The target is a nucleoside diphosphate kinase from Rhabditomorpha, possibly a single domain of it, and the binder is a 93-residue minibinder. The effect of every sequence change is inferred by computation, so neither structures nor outcomes are measured.

Target sequence: MWSLMLLKPDIVAHPVLLKATLRELLDAGIVIAAASKVQLSREKAQKLYETHRGKFFFYRLVRHVTSGPVVAMRVEGDVRKILGSSHFYPLPTDGNFSTIRQRCALSDVRNVAHASDSEAAERELALFEPLPPSQLFLSETLGSAYAVEIRS

Starting design: ELSEEEIDKALDIIQKSYTSFLTGDFDESDFDKFFEKMSKVFDSKEVKKFLKTFKKSVKKLKKNPGKSSGSFNSVRKMFKELAYFLEKRMDKQ

The predicted pose of the binder on its target:
Amino acid sequence: MWSLMLLKPDIVAHPVLLKATLRELLDAGIVIAAASKVQLSREKAQKLYETHRGKFFFYRLVRHVTSGPVVAMRVEGDVRKILGSSHFYPLPTDGNFSTIRQRCALSDVRNVAHASDSEAAERELALFEPLPPSQLFLSETLGSAYAVEIRS
Amino acid sequence: ELSEEEIDKALDIIQKSYTSFLTGDFDESDFDKFFEKMSKVFDSKEVKKFLKTFKKSVKKLKKNPGKSSGSFNSVRKMFKELAYFLEKRMDKQ
């Protein structure tokens, strides 16, 4: 039910894109229960992406997510549907850029966010706990009008 | 040819310009600087021809900003293709 969503530096570095991404998630009914801007160590990034160790893109993923602050979030809802496919290619035909990644991603690595699958969610959330309640982060980022109801 | 650091710096430049494009905050002088930098990063005749087409597409869109979502999406695809060219160089190394 709960999962980790980690907004990557390609979005977090750009306040307009960060705000728009958070708004889209909230407007789609995603619950953001906890959130914090954090700087990943190389070690923690390697643990997050452990299943990709040995693949040619592993160190590029680690370098990207450690290149600047990320936003780690405890979320509920179908974030993968809103975020879109992690596959960068093929590009959408005839302007069907309906997902966040289709609009904002520049590659398989610079692709907005990491979203835990159901099997990895508990382990990946544990890498980032404790995370503070999201209300402070959301009010600082979006303004108090966007404070969201937290489900228990 | 290009180091991983040089490729990352080029991708950061593409990302900044793409963010300006997505938010509607593109200045013609900023895009001129962008295309100048990209011309220095890429040596191939194919990519330089692509950059000329790209520059023309941005200028056309800026003159007629509300005319067509198709033109906006064409420029979006060109940013993504340019970033892809750089990422594929890293993947082959």
């Amino acid at each position: 039910m709960w999962s980790l969503m980690l907004l990557k530096p390609d979005i977090v570095a750009h306040p307009v894109l960060l705000k728009a991404t958070l708004r889209e998630l909230l407007d789609a009914g995603i619950v953001i229960a906890a959130a914090s801007k954090v700087q990943l160590s190389r070690e923690k990034a390697q643990k997050l992406y452990e299943t990709h160790r040995g693949k040619f893109f592993f160190y590029r993923l680690v370098r990207h997510v450690t290149s600047g602050p990320v936003v780690a979030m405890r979320v509920e809802g179908d974030v993968r549907k809103i975020l879109g496919s992690s596959h960068f290619y093929p590009l959408p035909t005839d302007g069907n850029f309906s997902t966040i990644r289709q609009r904002c991603a520049l590659s398989d690595v610079r692709n907005v966010a990491h979203a835990s699958d159901s099997e990895a969610a508990e382990r990946e959330l544990a890498l980032f706990e404790p995370l503070p309640p999201s209300q402070l982060f959301l009010s600082e980022t979006l303004g108090s009008a966007y404070a969201v109801e937290i489900r228990s | 040819e290009l180091s991983e650091e040089e490729i990352d710096k080029a991708l950061d430049i593409i990302q900044k310009s793409y963010t300006s494009f997505l938010t509607g905050d593109f200045d013609e002088s900023d895009f001129d600087k962008f295309f100048e930098k990209m011309s220095k990063v890429f040596d191939s005749k194919e990519v330089k021809k692509f950059l000329k087409t790209f520059k023309k597409s941005v200028k056309k869109l800026k003159k007629n900003p509300g005319k067509s979502s198709g033109s906006f999406n064409s420029v979006r695809k060109m940013f993504k293709e340019l970033a892809y060219f750089l990422e594929k160089r890293m993947d082959k190394q």

The starting design rests on helices 1 and 4. On helix 1, Glu4 and Asp8 form salt bridges with target Arg63, and Asp12 with target Arg110, while Tyr18 lies against target Cys104 and Leu106. On helix 4, Arg76 and Lys80 hydrogen-bond to the target's backbone, and Glu87 and Asp91 pair with target Arg60. Each variant is built on the current lead, the best design so far, and compared with it.

What does p.Lys80Arg do to affinity for the target?

Prediction: It raises affinity, and the variant becomes the current lead. On helix 4, Lys80 lies against target Phe88 and Leu91 and bonds to the backbone of target Gln102 and Ala105. Arginine keeps these contacts and also reaches target Leu106 and the backbone of target Arg101. Its broad guanidinium group, rich in hydrogen-bond donors, probably suits this cluster of carbonyls.

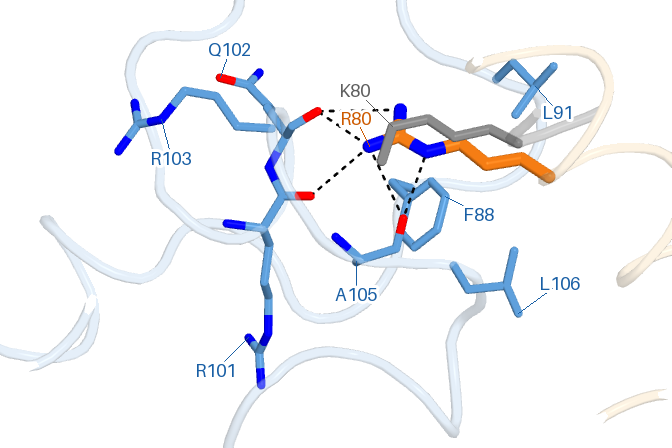
The p.Lys80Arg site with target Phe88, Arg101, Gln102 and Ala105, showing the old side chain in gray, the new in orange and target residues in blue. Here and below, any dashes link polar atoms that lie close in one sampled model; some don't hold up in repeat predictions, and the text doesn't count them.

Does p.Gln15Tyr reduce the binder's affinity for the target?

Prediction: Yes, affinity seems to fall sharply, so the current lead stays. Gln15, on helix 1, touches target Asp10 and Leu106. Tyrosine keeps both, bonds to that aspartate's backbone and reaches target Arg110. These added contacts do not explain the loss, though a rigid ring may fit less comfortably than a flexible chain.

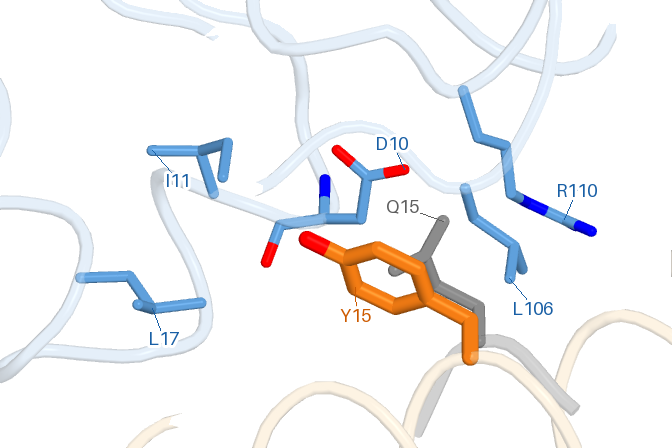
The p.Gln15Tyr site with target Asp10, Leu106 and Arg110.

Is binding lost with p.Arg76Tyr/p.Ala83Leu?

Prediction: Yes, binding declines steeply, and the pair is dropped. On helix 4, Arg76 lies against target Phe97 and bonds to the backbone of target Arg103, while Ala83 meets target Leu106. The variant cannot be placed reliably, so its contacts are unknown. Tyrosine may miss the backbone bond, or leucine may crowd a space suited to alanine.

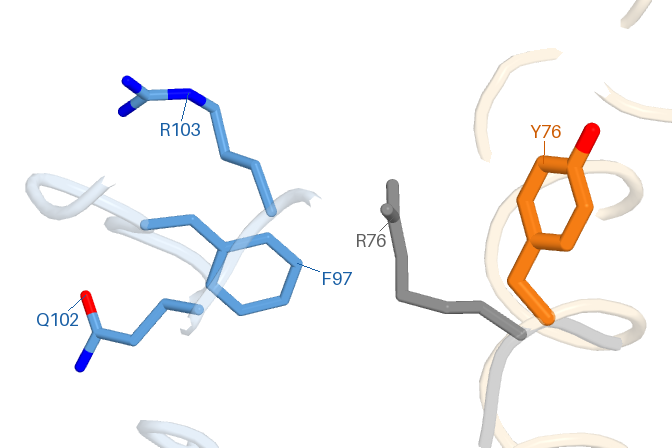
The p.Arg76Tyr site with target Phe97, Gln102 and Arg103.

How does p.Asp8Glu/p.Met90Gln affect affinity?

Prediction: It raises affinity, and both substitutions enter the current lead. Asp8 pairs with target Arg63, whereas the longer glutamate also bridges to target Arg110. On helix 4, Gln90 rests against target Arg60 as methionine did. Either the acid's extra reach or a polar neighbor for that arginine could account for the gain.

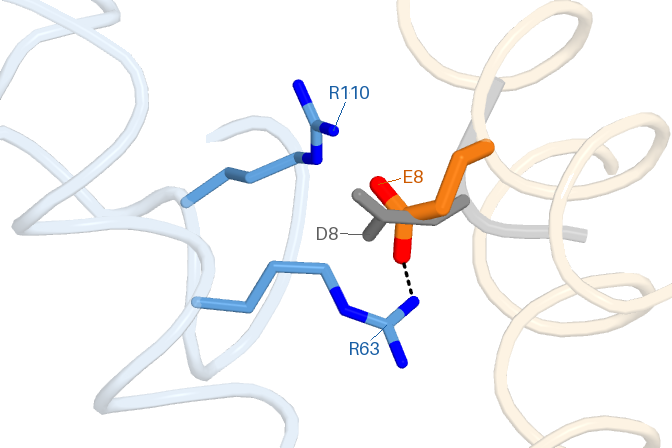
The p.Asp8Glu site with target Arg63 and Arg110.

Does p.Leu11Ile reduce affinity for the target?

Prediction: No, affinity seems steady, and the current lead keeps leucine. On helix 1, Leu11 only grazes target Arg110, while isoleucine sits more fully against it. A little more nonpolar contact with this charged residue apparently adds little.

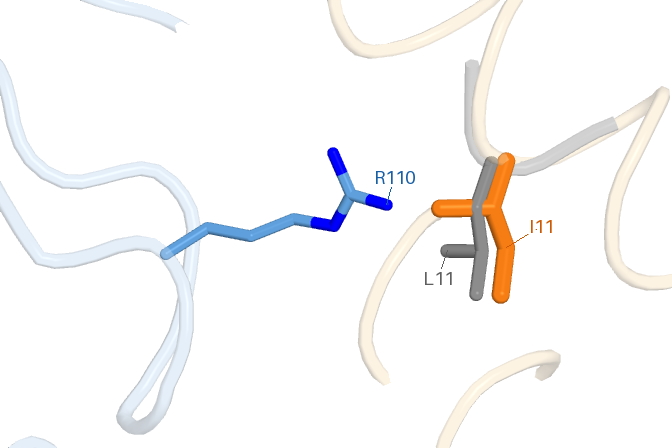
The p.Leu11Ile site with target Arg110.

Is binding lost with p.Glu4Asp/p.Glu8Asp/p.Gln15Arg/p.Glu81Asp?

Prediction: No, it is preserved, but without a gain the current lead stands. Asp4 gives up the salt bridge to target Arg63 and hydrogen-bonds to target Tyr59, while Asp8 still pairs with target Arg63 and Arg110. Arg15 adds a salt bridge to target Asp10 and a bond to the backbone of target Cys104. Asp81 bonds to target Tyr89, which glutamate only brushed. Binder Asp12, however, loses its bridge to target Arg110, so gains and losses may cancel.

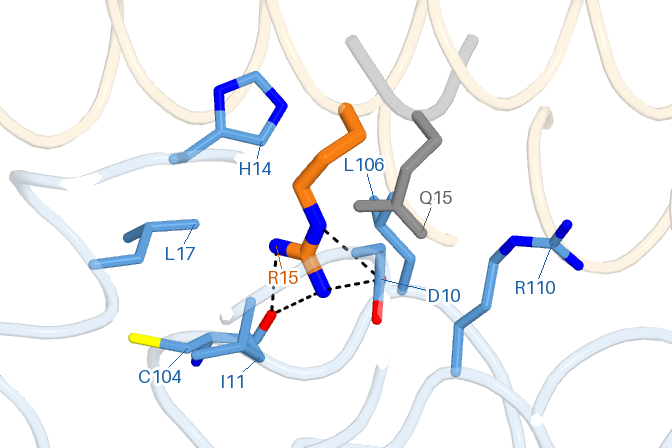
The p.Gln15Arg site with target Asp10, His14, Cys104 and Leu106.

What does p.Glu4Asp/p.Glu8Met do to affinity?

Prediction: It lowers affinity, and neither substitution is kept. Asp4 has little contact with target Arg63. Met8 still lies against that arginine but, being uncharged, cannot pair with it or with target Arg110. Since Asp4 is tolerated in the previous variant, removing the acid at position 8 is the likelier cause, though it is not tested alone.

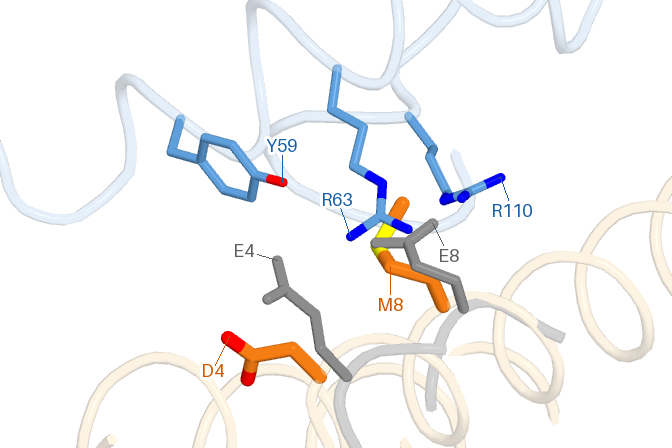
The p.Glu4Asp/p.Glu8Met sites with target Tyr59, Arg63 and Arg110.

Does p.Asp12Tyr/p.Lys77Met/p.Ala83Lys/p.Glu87Gln reduce affinity?

Prediction: Yes, affinity seems to decrease greatly, and the variant is set aside. In the current lead, Asp12 pairs with target Arg110, Lys77 touches target Leu91, Ala83 meets target Leu106, and Glu87 engages target Arg60 and Ser107. No dependable binding position emerges for the variant. Removing acids and adding a long cation near target arginines is plausibly unfavorable, but no single substitution can be blamed.

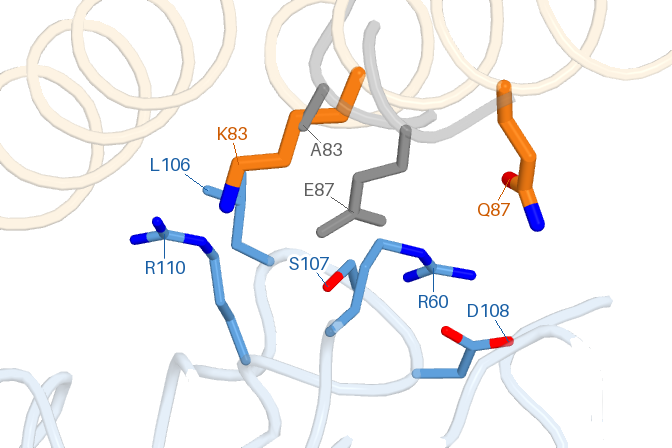
The p.Ala83Lys/p.Glu87Gln sites, overlaid on the earlier design's pose, with target Arg60, Leu106 and Ser107.

Is binding lost with p.Arg80Ser/p.Glu81Leu?

Prediction: Yes, binding declines heavily, so Arg80 and Glu81 stay. Serine still touches target Phe88 and Leu106 and bonds to the latter's backbone, but it loses target Leu91 and arginine's backbone bonds to target Phe88 and Ala105. Leu81, like glutamate, only skims target Tyr89. Serine's short reach is a plausible cause, although leucine may contribute.

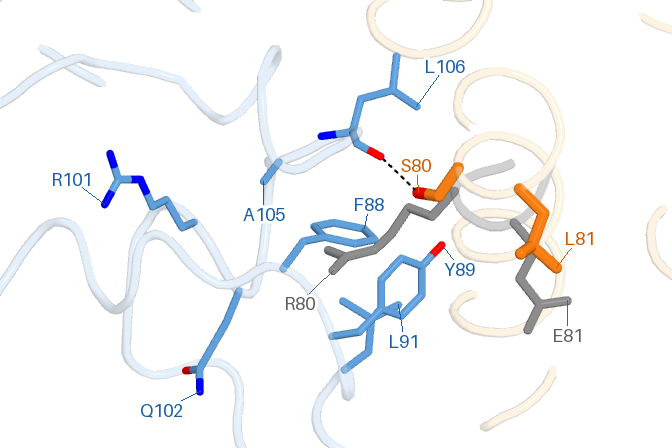
The p.Arg80Ser/p.Glu81Leu sites with target Phe88, Tyr89, Ala105 and Leu106.

How does p.Leu22Val/p.Gln90Met affect affinity?

Prediction: It lowers affinity greatly, and the current lead is unchanged. On helix 1, Leu22 rests on target Cys104, while the shorter valine loses that contact and merely brushes target Arg103. Met90 touches target Arg60 as glutamine does. Lost nonpolar packing may matter, but restoring methionine also undoes part of an earlier favorable pair.

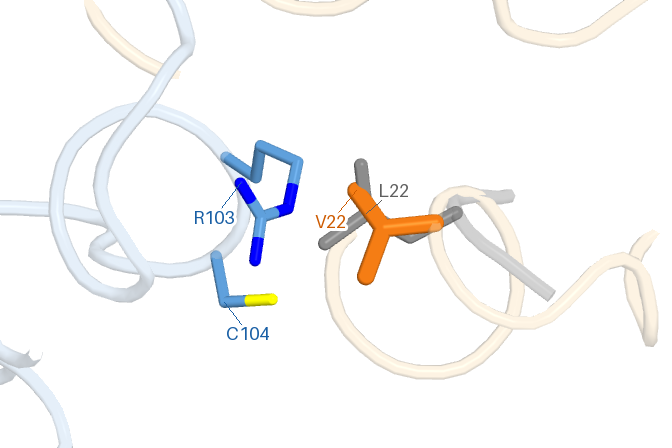
The p.Leu22Val site with target Arg103 and Cys104.

Does p.Phe79Val/p.Glu81Ser reduce affinity?

Prediction: Yes, affinity seems to drop steeply, and the pair is discarded. Before and after, these helix 4 positions only graze target Leu106 and Tyr89, respectively, so their own contacts explain little. Binder Tyr18 loses its hold on target Ala105, perhaps because removing a large ring alters how the binder's helices pack together.

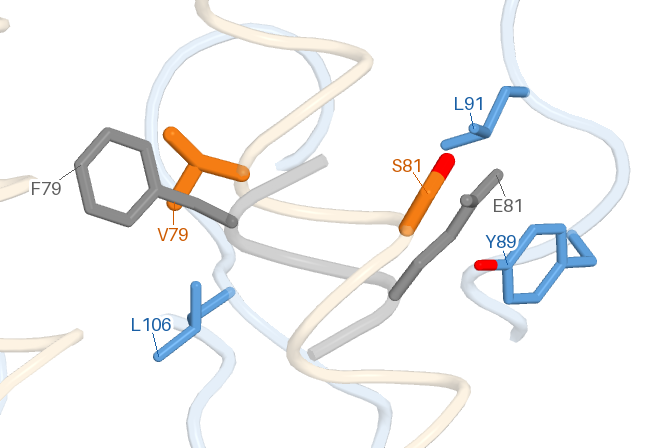
The p.Phe79Val/p.Glu81Ser sites with target Tyr89, Leu91 and Leu106.

Is binding lost with p.Thr23Val?

Prediction: No, it is preserved, and the current lead retains threonine. Both side chains sit on helix 1 against target His14, Val16 and Leu17. They are nearly the same shape, which suggests that fit matters more here than the hydroxyl.

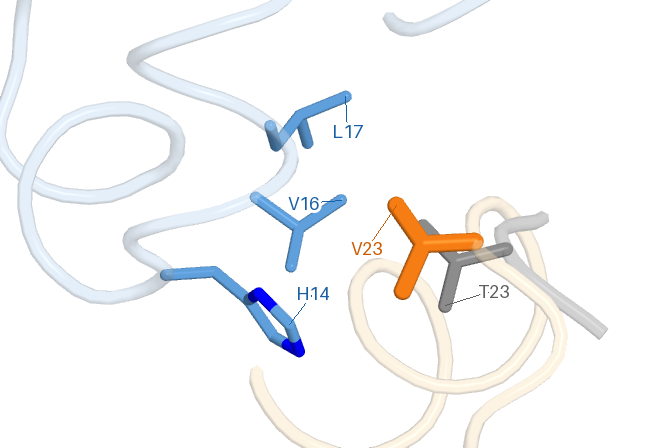
The p.Thr23Val site with target His14, Val16 and Leu17.

What does p.Glu4Leu/p.Tyr18Phe/p.Thr19Asn/p.Ser69Lys do to affinity?

Prediction: It raises affinity, and the whole set joins the current lead. Leu4 forfeits the salt bridge to target Arg63. Phe18 keeps tyrosine's packing against target Cys104, Ala105 and Leu106, without the backbone bond to that alanine. Asn19 retains threonine's contacts with target His14 and Leu17 and adds a bond to the backbone of target Asp10. On helix 4, where Ser69 has no lasting contact, lysine reaches target Gly95 and bonds to target Asn96. The new hydrogen bonds may outweigh the losses, but the credit belongs to the group.

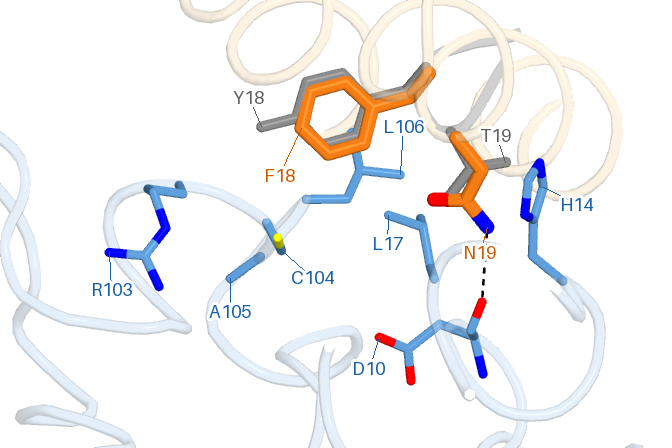
The p.Tyr18Phe/p.Thr19Asn sites with target Asp10, His14, Cys104 and Leu106.

Does p.Leu11Ile/p.Thr23Val reduce affinity?

Prediction: No, affinity seems steady, and the pair is not carried forward. Ile11 again sits closer than leucine to target Arg110, and Val23 matches threonine's contacts with target His14, Val16 and Leu17. These conservative swaps appear as neutral together as they are separately.

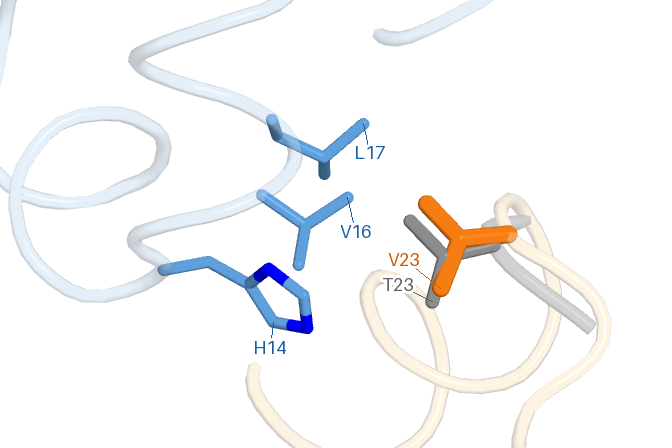
The p.Thr23Val site with target His14, Val16 and Leu17.

Is binding lost with p.Glu8Asp/p.Phe79Tyr?

Prediction: No, it is preserved, and the current lead remains. Here Glu8 pairs with target Arg110, whereas aspartate pairs with target Arg63, so charge may matter more than length. Tyr79, like phenylalanine, hardly contacts target Leu106, and it keeps the ring that may support the binder's fold.

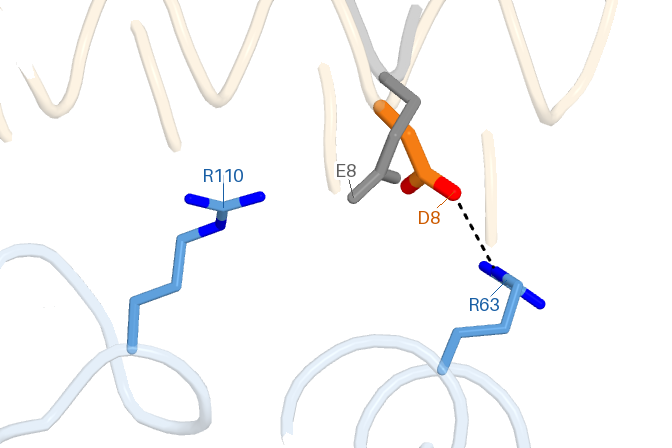
The p.Glu8Asp site with target Arg63 and Arg110.

The best design overall carries p.Glu4Leu/p.Asp8Glu/p.Tyr18Phe/p.Thr19Asn/p.Ser69Lys/p.Lys80Arg/p.Met90Gln. It is predicted to bind far better than the starting design, with a confidently modelled interface.

Final design: ELSLEEIEKALDIIQKSFNSFLTGDFDESDFDKFFEKMSKVFDSKEVKKFLKTFKKSVKKLKKNPGKSKGSFNSVRKMFRELAYFLEKRQDKQ

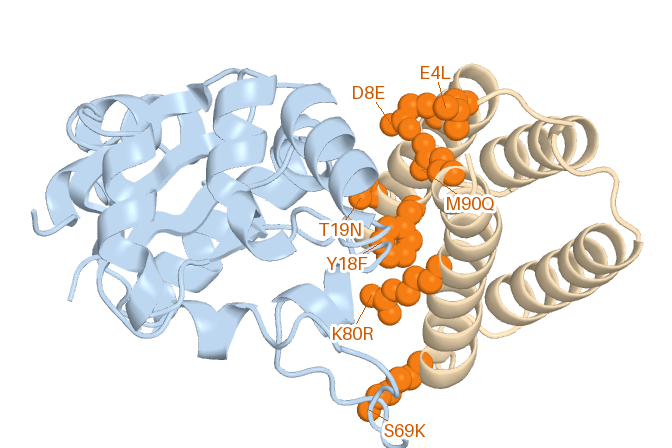
The whole final complex, with the target pale blue, the binder pale orange and side chains that differ from the start as orange spheres.

Against this target, the predictions favor arginine at binder position 80, the only gain traced to a single substitution, with Arg76 also bonding to the backbone of the target's 101–105 stretch. They favor acids at binder positions 8, 12, 87 and 91, facing target Arg60, Arg63 and Arg110, while the acid at position 4 appears dispensable. Nonpolar contact with target Cys104 and Leu106 comes from binder Ile14, Phe18, Leu22 and the small Ala83. Polar Asn19, Lys69 and Gln90 are favored as members of groups, and positions 11 and 23 accept similarly sized replacements.

The predictions argue against tyrosine at binder position 15. With less certainty, because the substitutions come in combinations, they also disfavor shortening Leu22 or Arg80, replacing Arg76, enlarging Ala83, removing the ring at position 79, and giving up the acids at positions 8, 12, 81 or 87.